Recognition of a fungal mitochondrial ribosomal protein domain by a helical minibinder

The surface considered here is assembled from helices, strands and loops, and it mixes aromatic and aliphatic side chains with lysines and arginines. It belongs to the ribosomal protein S24/S35 mitochondrial conserved domain-containing protein from Tremellomycetes.

Target sequence: MSITRTLTRPAKSLLLLRLRPSTTQFRMSSAPSSSAEVPNFGFKERTPTSEEQGLVDDVLQLYQLHPVSSAYARYDPSATFHDPVGIAHGLDAVKAQFNAMPSIFSSSETKGLKFLDNPEVKSPSVQITLSQLYHFKFPPVQKLVNSKVTLHVDPSSNLILTHDEEWDGKANTTGEDGFFGMINEIRKKATAATVQAGVDTTPHDLQK

Starting minibinder, 65 residues: SDDEDELFDFMFSVYRFFKGFGMSDREIAEVILYILRNNGAYDVDIDEENVEEILEILREHMRRN

Structure prediction before any mutation:
């Protein structure tokens, strides 16, 4: 089956089919589900300061599929993002996490948010609960995710050093690269191959 | 290591993640193809043959583990 080289990888034959024209139909979906109370993970709710509210509003744009520079400006260049799937190290990896979300989800709705009164999370750091309804582009299903989000902020720079997300009773793992980071690694490799074909180093493997 | 290995690791990570969301194997295969088409600059159709190919890849990997 292989033609040009000694390959023992016949299982990738369909994945070598690239750059074929395709027709995509987009579907608009709606429909809030019933209101559910946002969990508080065993902490009391508190009122944020205006500064805390502004920080969370900027970060919330990422969850709402708006990966804009004003949101990323809140992060230290060495910031980490940690979720139940893995850890993304550095602001470029954080961007990879959130920049990939609009390619998978058609919409993302905040169903609830509360600031938590956790004495171990001291100002300017914040901890919130977030209930976020994600609508997939394909297949067109929706999933509600309840999370506890902690933004650890350096008081000297006022920048986020770590962004931790825990889902509804699930502990974070120590594995490399969070799920959305892996999606963006695929995207970055495809982009780099396109750029390399015009600019720098040879593309490695996107045959044809 | 290899681009094939990275692509396989991506597929399995997508599978593990969305299985936790309660998605079916077929729905997950569709998501994988969607991501490859729209994020990976692949020109791949989301059709029955390609879905079955993804499912076969995922089943083979799970048997080895």

On the target, strands supply Y134, F136, K143, V145 and W167, a loop presents K137, F138 and P139, and helices contribute S103, I104 and several residues from F179 to A190. All structures and outcomes below are computed predictions, untested by experiment. Each mutant is made from, and compared with, the best design so far, called the reference. The first reference is the starting design, which has no reliably predicted position on the target.

1. Engineered into the reference, the S13L mutation is predicted to loosen binding. It replaces a small polar side chain in the binder's first helix with a larger nonpolar one. Neither design is placed with confidence, so contacts cannot explain the loss, and S13 stays.

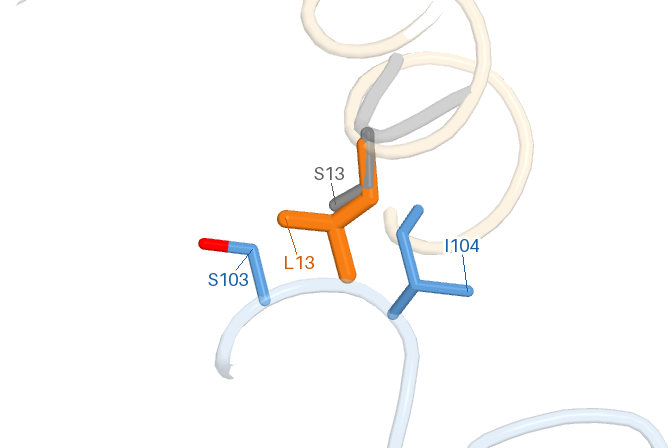
Binder mutation S13L near target S103 and I104, with the old side chain gray, the new one orange and the target residues blue. Each close-up shows one of several predicted models, with close polar atoms joined by dashes; only those that persist from model to model count as bonds in the text.

2. Once Y34H is introduced, the binder is expected to hold the target more loosely. Histidine puts a smaller, more polar ring on the second helix, but the binding mode remains uncertain and no particular interaction can be blamed. The reference is unchanged.

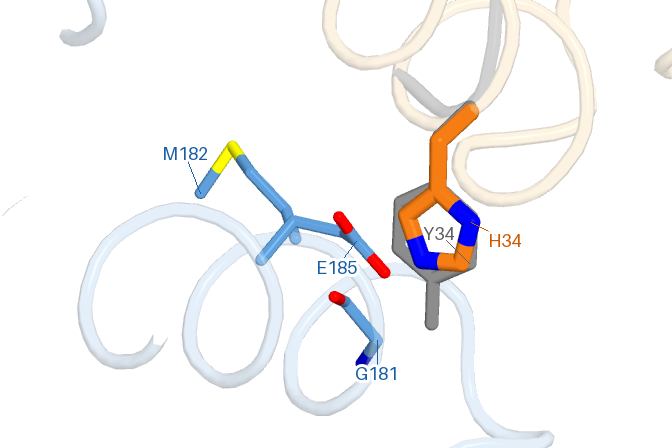
Binder mutation Y34H with target G181, M182 and E185.

3. On this prediction, F21L + N39D would make binding weaker. The pair removes an aromatic ring from the first helix and adds a negative charge to the second. There is still no dependable model of the complex, and the two effects cannot be separated. Both mutations are dropped.

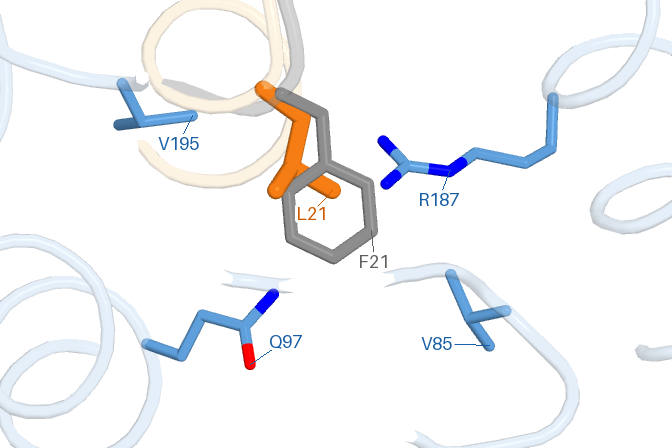
Binder mutation F21L with target V85, Q97, R187 and V195.

4. For the binder carrying D2Y + V31E, the computed association is less favorable than for the reference. The first helix loses an acid near its start, while the second gains one in place of a nonpolar side chain. The placement stays unresolved, leaving the cause unknown, and neither mutation is kept.

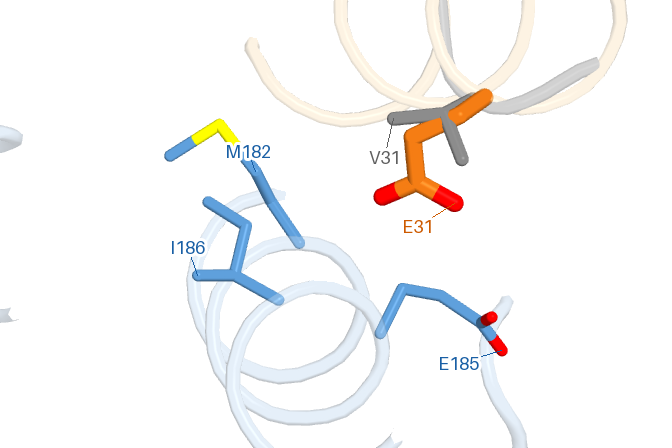
Binder mutation V31E with target M182, E185 and I186.

5. Relative to the reference, F21M makes the predicted interaction far stronger. The binder now takes a defined position, with M21 of its first helix nestled among target Y134, F136, V145 and W167. Methionine is unbranched and flexible, and its polarizable sulfur pairs well with aromatic rings, so it plausibly fits where a rigid phenyl ring does not. Leucine brought no such gain, although it was tried only with N39D. This mutant becomes the reference.

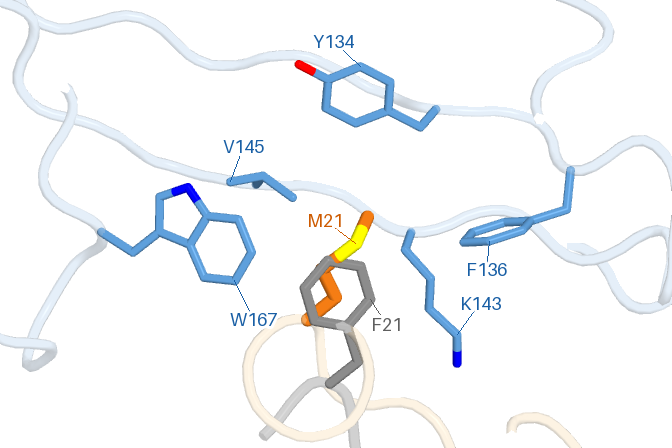
Binder mutation F21M with target Y134, F136, K143, V145 and W167.

6. Built into the new reference, Y34W greatly loosens predicted binding. Binder Y34 lies against target K137 and F138, whereas the tryptophan mutant can no longer be placed reliably. The larger ring may be hard to accommodate in this particular sequence, and the mutant is set aside.

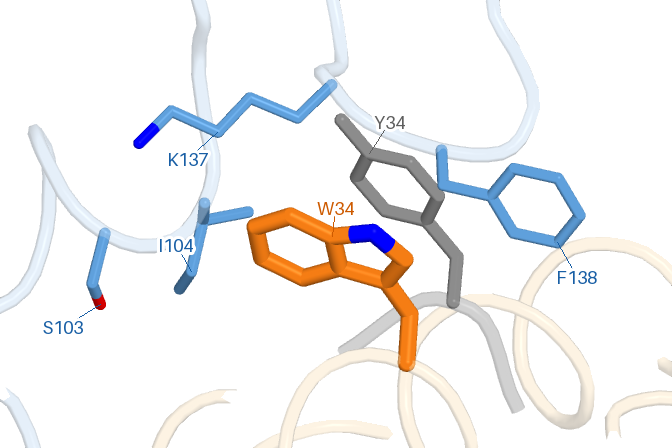
Binder mutation Y34W with target S103, I104, K137 and F138.

7. Once I46V is made, the binder is predicted to bind much more loosely. I46, in a binder loop, rests on target F138, and with valine the complex loses its defined arrangement. Only one methylene group is removed, which suggests that close packing here matters. I46 is retained.

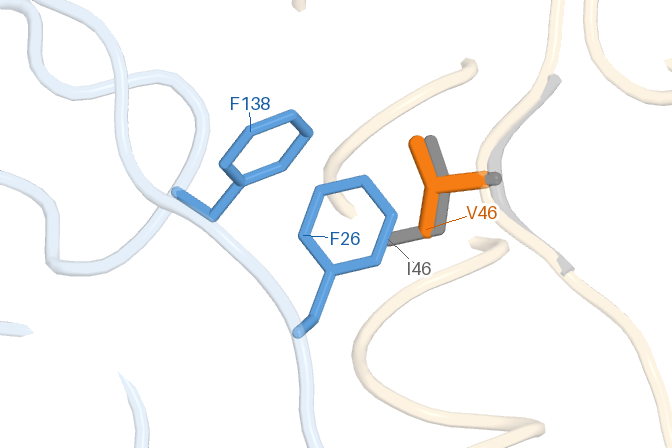
Binder mutation I46V, overlaid on the earlier design's pose, with target F26 and F138.

8. On this prediction, R63V would leave binding about the same. Neither side chain at this third-helix position makes a lasting contact with the target. The binder shifts, bringing its L7 and Y42 against target L15 and L16, respectively, and its R37 into a hydrogen bond with target S22. These additions yield no clear advantage, and the reference stands.

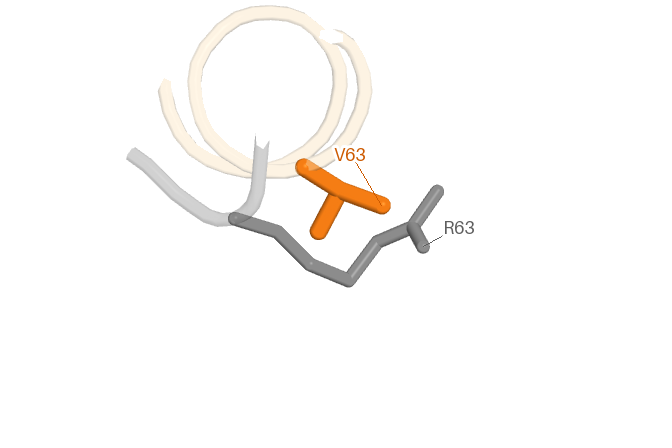
Binder mutation R63V, with no target residue close enough to be drawn.

9. For the binder carrying E6Y + E49D, the modelled association is on par with the reference. In the first helix, E6 gives up a salt bridge to target K189, and the tyrosine lies against I186 and K189 as the binder moves. Position 49, in the third helix, has no persistent target partner with either acid. New packing may offset the lost ion pair, and the mutations are not carried forward.

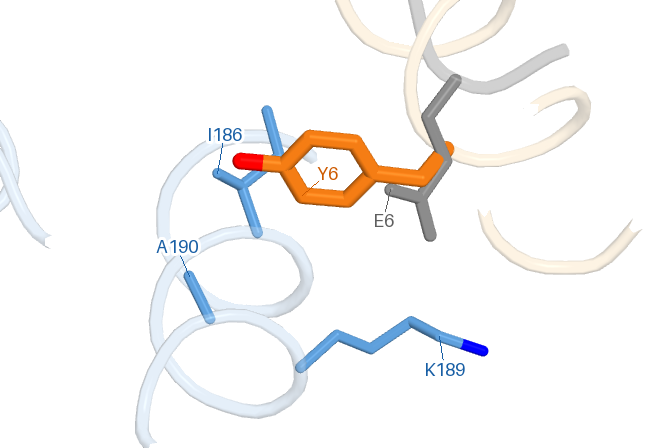
Binder mutation E6Y with target I186, K189 and A190.

10. Relative to the reference, N39I makes the computed interaction stronger. N39, on the second helix, hydrogen-bonds to target S103 and touches I183 and R187; isoleucine forfeits the hydrogen bond but contacts all three. A nonpolar side chain probably suits I183 and the aliphatic stem of R187 better than an amide does. The binder also resettles, so that its M21 reaches target F105 and its M23 reaches P139. The reference now carries F21M + N39I.

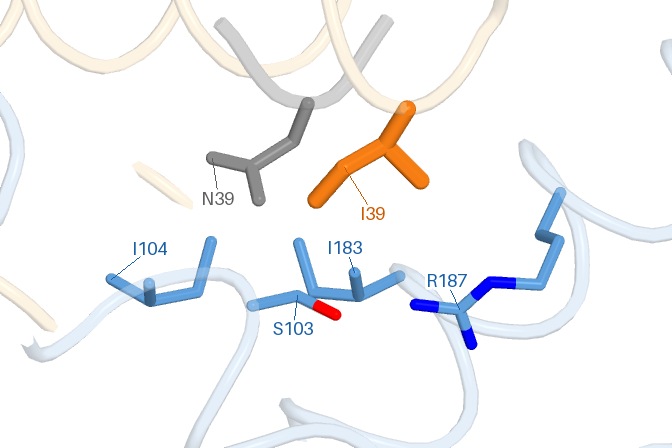
Binder mutation N39I with target S103, I104, I183 and R187.

11. Engineered into this reference, F17Y is expected to loosen binding. Either ring at this first-helix position sits among target V85, W167, F179 and F180. In the accompanying shift, binder F18 meets target F105 and binder V31 leaves P139. Since the ring keeps its partners, a likely cost is the burial of a hydroxyl group in nonpolar surroundings. F17 stays.

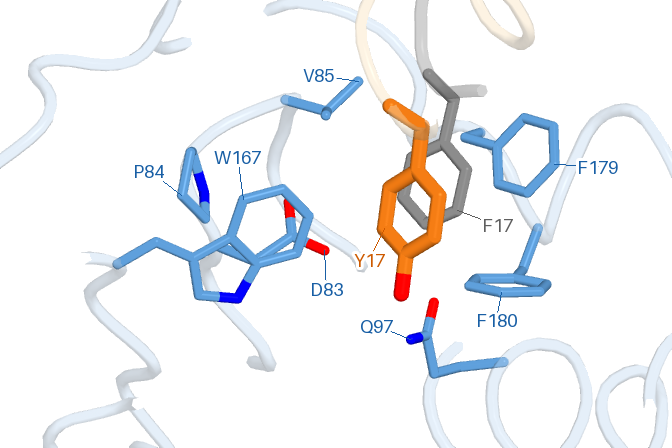
Binder mutation F17Y with target residues including V85, W167, F179 and F180.

12. Once F17Y + I39V is introduced, the binder is predicted to bind far more loosely. Y17 keeps the neighbors of F17, but V39 holds only target R187, losing S103 and I183. The binder moves, and its F10, M21 and M23 part from target I183, F105 and P139, respectively. The loss exceeds that of F17Y alone, suggesting an added cost from shortening residue 39. The pair is discarded.

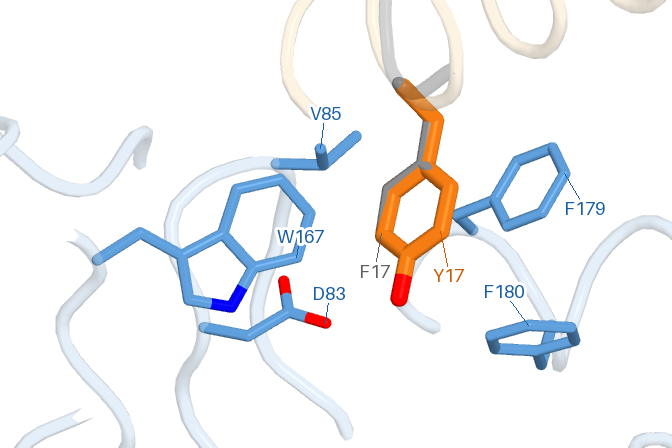
Binder mutation F17Y, from the double mutant, with target D83, V85, W167, F179 and F180.

13. On this prediction, I39T would make binding weaker. Threonine keeps target R187 but exchanges S103 and I183 for I186. New contacts from binder E4, L7 and F10 to target T8, L7 and M182, respectively, do not make up the difference. As with valine, shorter reach may be responsible, here with added polarity. I39 is retained.

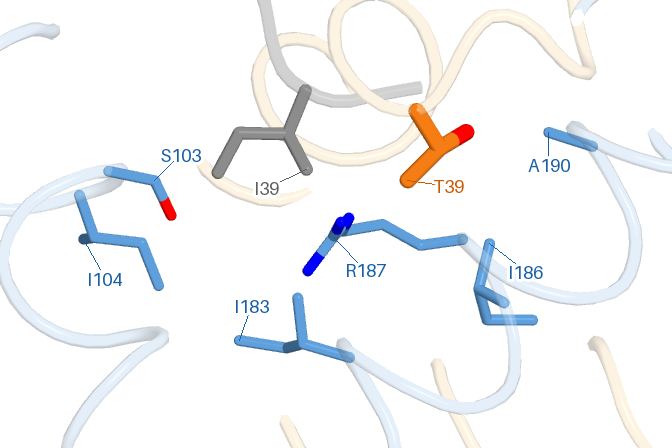
Binder mutation I39T with target residues including S103, I183, I186 and R187.

14. For the binder carrying V14A + Y34W, the predicted association is favored over the reference. A14, in the first helix, still touches target F179, and W34 lies on K137 and F138 as tyrosine did. The binder repositions: its F10 trades target I183 for F179 and M182, and its F18 gains I104, while its V31 and I39 lose P139 and S103, respectively. Y34W was strongly unfavorable in mutant 6, which lacked both V14A and N39I. The smaller alanine may permit a seating that accommodates tryptophan, but neither new mutation can be credited alone. Both enter the reference.

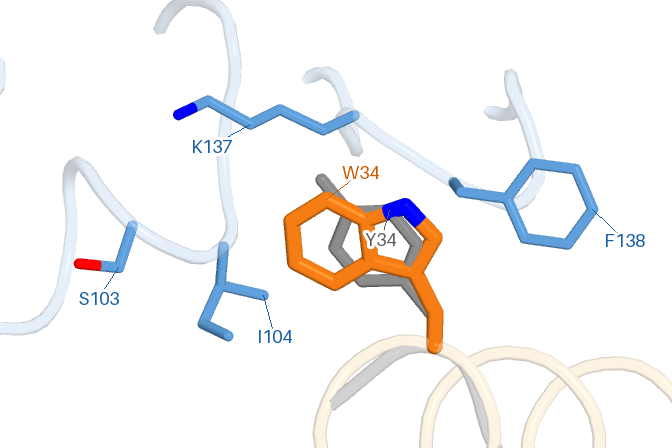
Binder mutation Y34W, from the double mutant, with target S103, I104, K137 and F138.

15. Relative to the reference, L7T + F10M makes the modelled interaction neither clearly stronger nor weaker. In the first helix, L7 only grazes target L15 and L19, and threonine has no regular partner. M10 keeps target F179 and I186 and swaps M182 for I183, while a shift brings binder M21 against K143. Position 10 appears to tolerate another sizable nonpolar residue. The reference is unchanged.

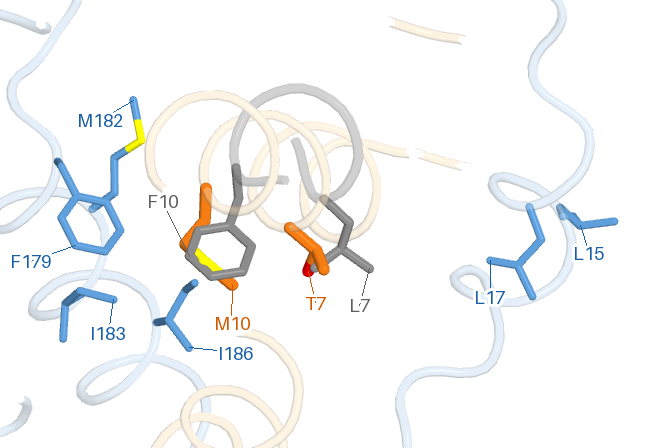
Binder mutations L7T + F10M with target L15, L17, F179, M182, I183 and I186.

16. Engineered into the current reference, F17Y sharply loosens predicted binding. F17 is surrounded by target V85, W167, F179 and F180, but the tyrosine mutant has no trustworthy placement. This is again consistent with a site that disfavors the hydroxyl, and phenylalanine is kept.

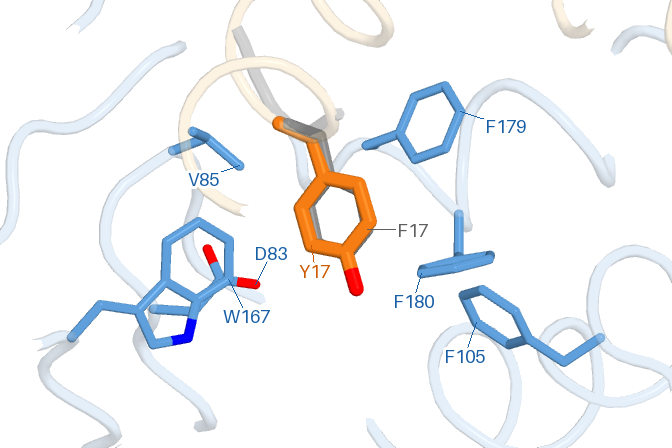
Binder mutation F17Y, overlaid on the earlier design's pose, with target D83, V85, F105, W167, F179 and F180.

17. Once G20R + A41E is in place, the binder is expected to bind much as before. G20, in the first helix, merely brushes target W167, whereas arginine lies along P84 and W167. In a binder loop, E41 firms up a marginal contact with target A190. The binder shifts, and the added packing may be offset by the cost of partly desolvating two charges. Neither mutation is adopted.

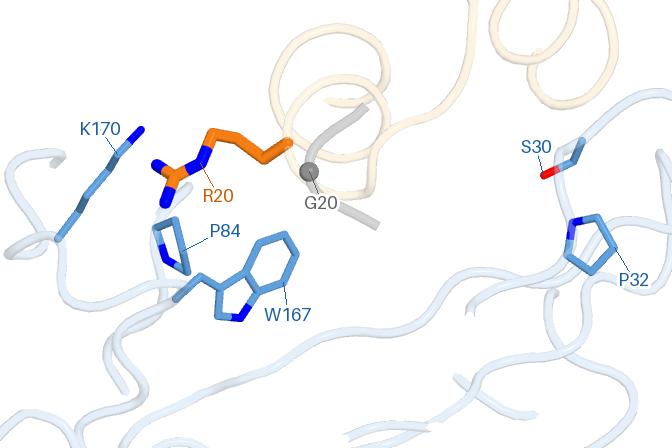
Binder mutation G20R with target S30, P32, P84, W167 and K170.

The best design overall is mutant 14, which carries V14A + F21M + Y34W + N39I. Its interface is modelled with confidence, and it is predicted to bind far better than the starting design.

Final sequence: SDDEDELFDFMFSAYRFFKGMGMSDREIAEVILWILRNIGAYDVDIDEENVEEILEILREHMRRN

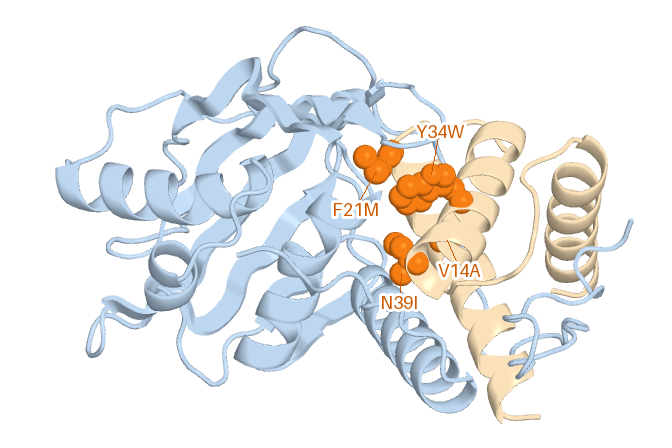
The whole final complex, with the target pale blue, the binder pale orange and the side chains that differ from the start as orange spheres.

The predictions favor a binder with a closely fitted nonpolar face. Its first helix should offer a flexible methionine at position 21 to target F105, Y134, F136 and V145, and a phenylalanine at 17 to V85, W167, F179 and F180. Isoleucine is preferred at binder position 39, against target I183 and R187, and at 46, against F138. A large aromatic ring at binder position 34 covers target K137 and F138, with tryptophan favored only in the design that also has A14 and I39. Around this core, binder D3 and E6 form modelled salt bridges with target K189, and binder E27 with K143, although the one from E6 appears replaceable.

The changes to avoid, on these predictions, are a hydroxyl on the ring at binder position 17, a return to phenylalanine at 21, a shorter or more polar residue at 39, and valine at 46. The substitutions tried at positions 6, 7, 10, 20, 41, 49 and 63 make little computed difference, even when they add contacts.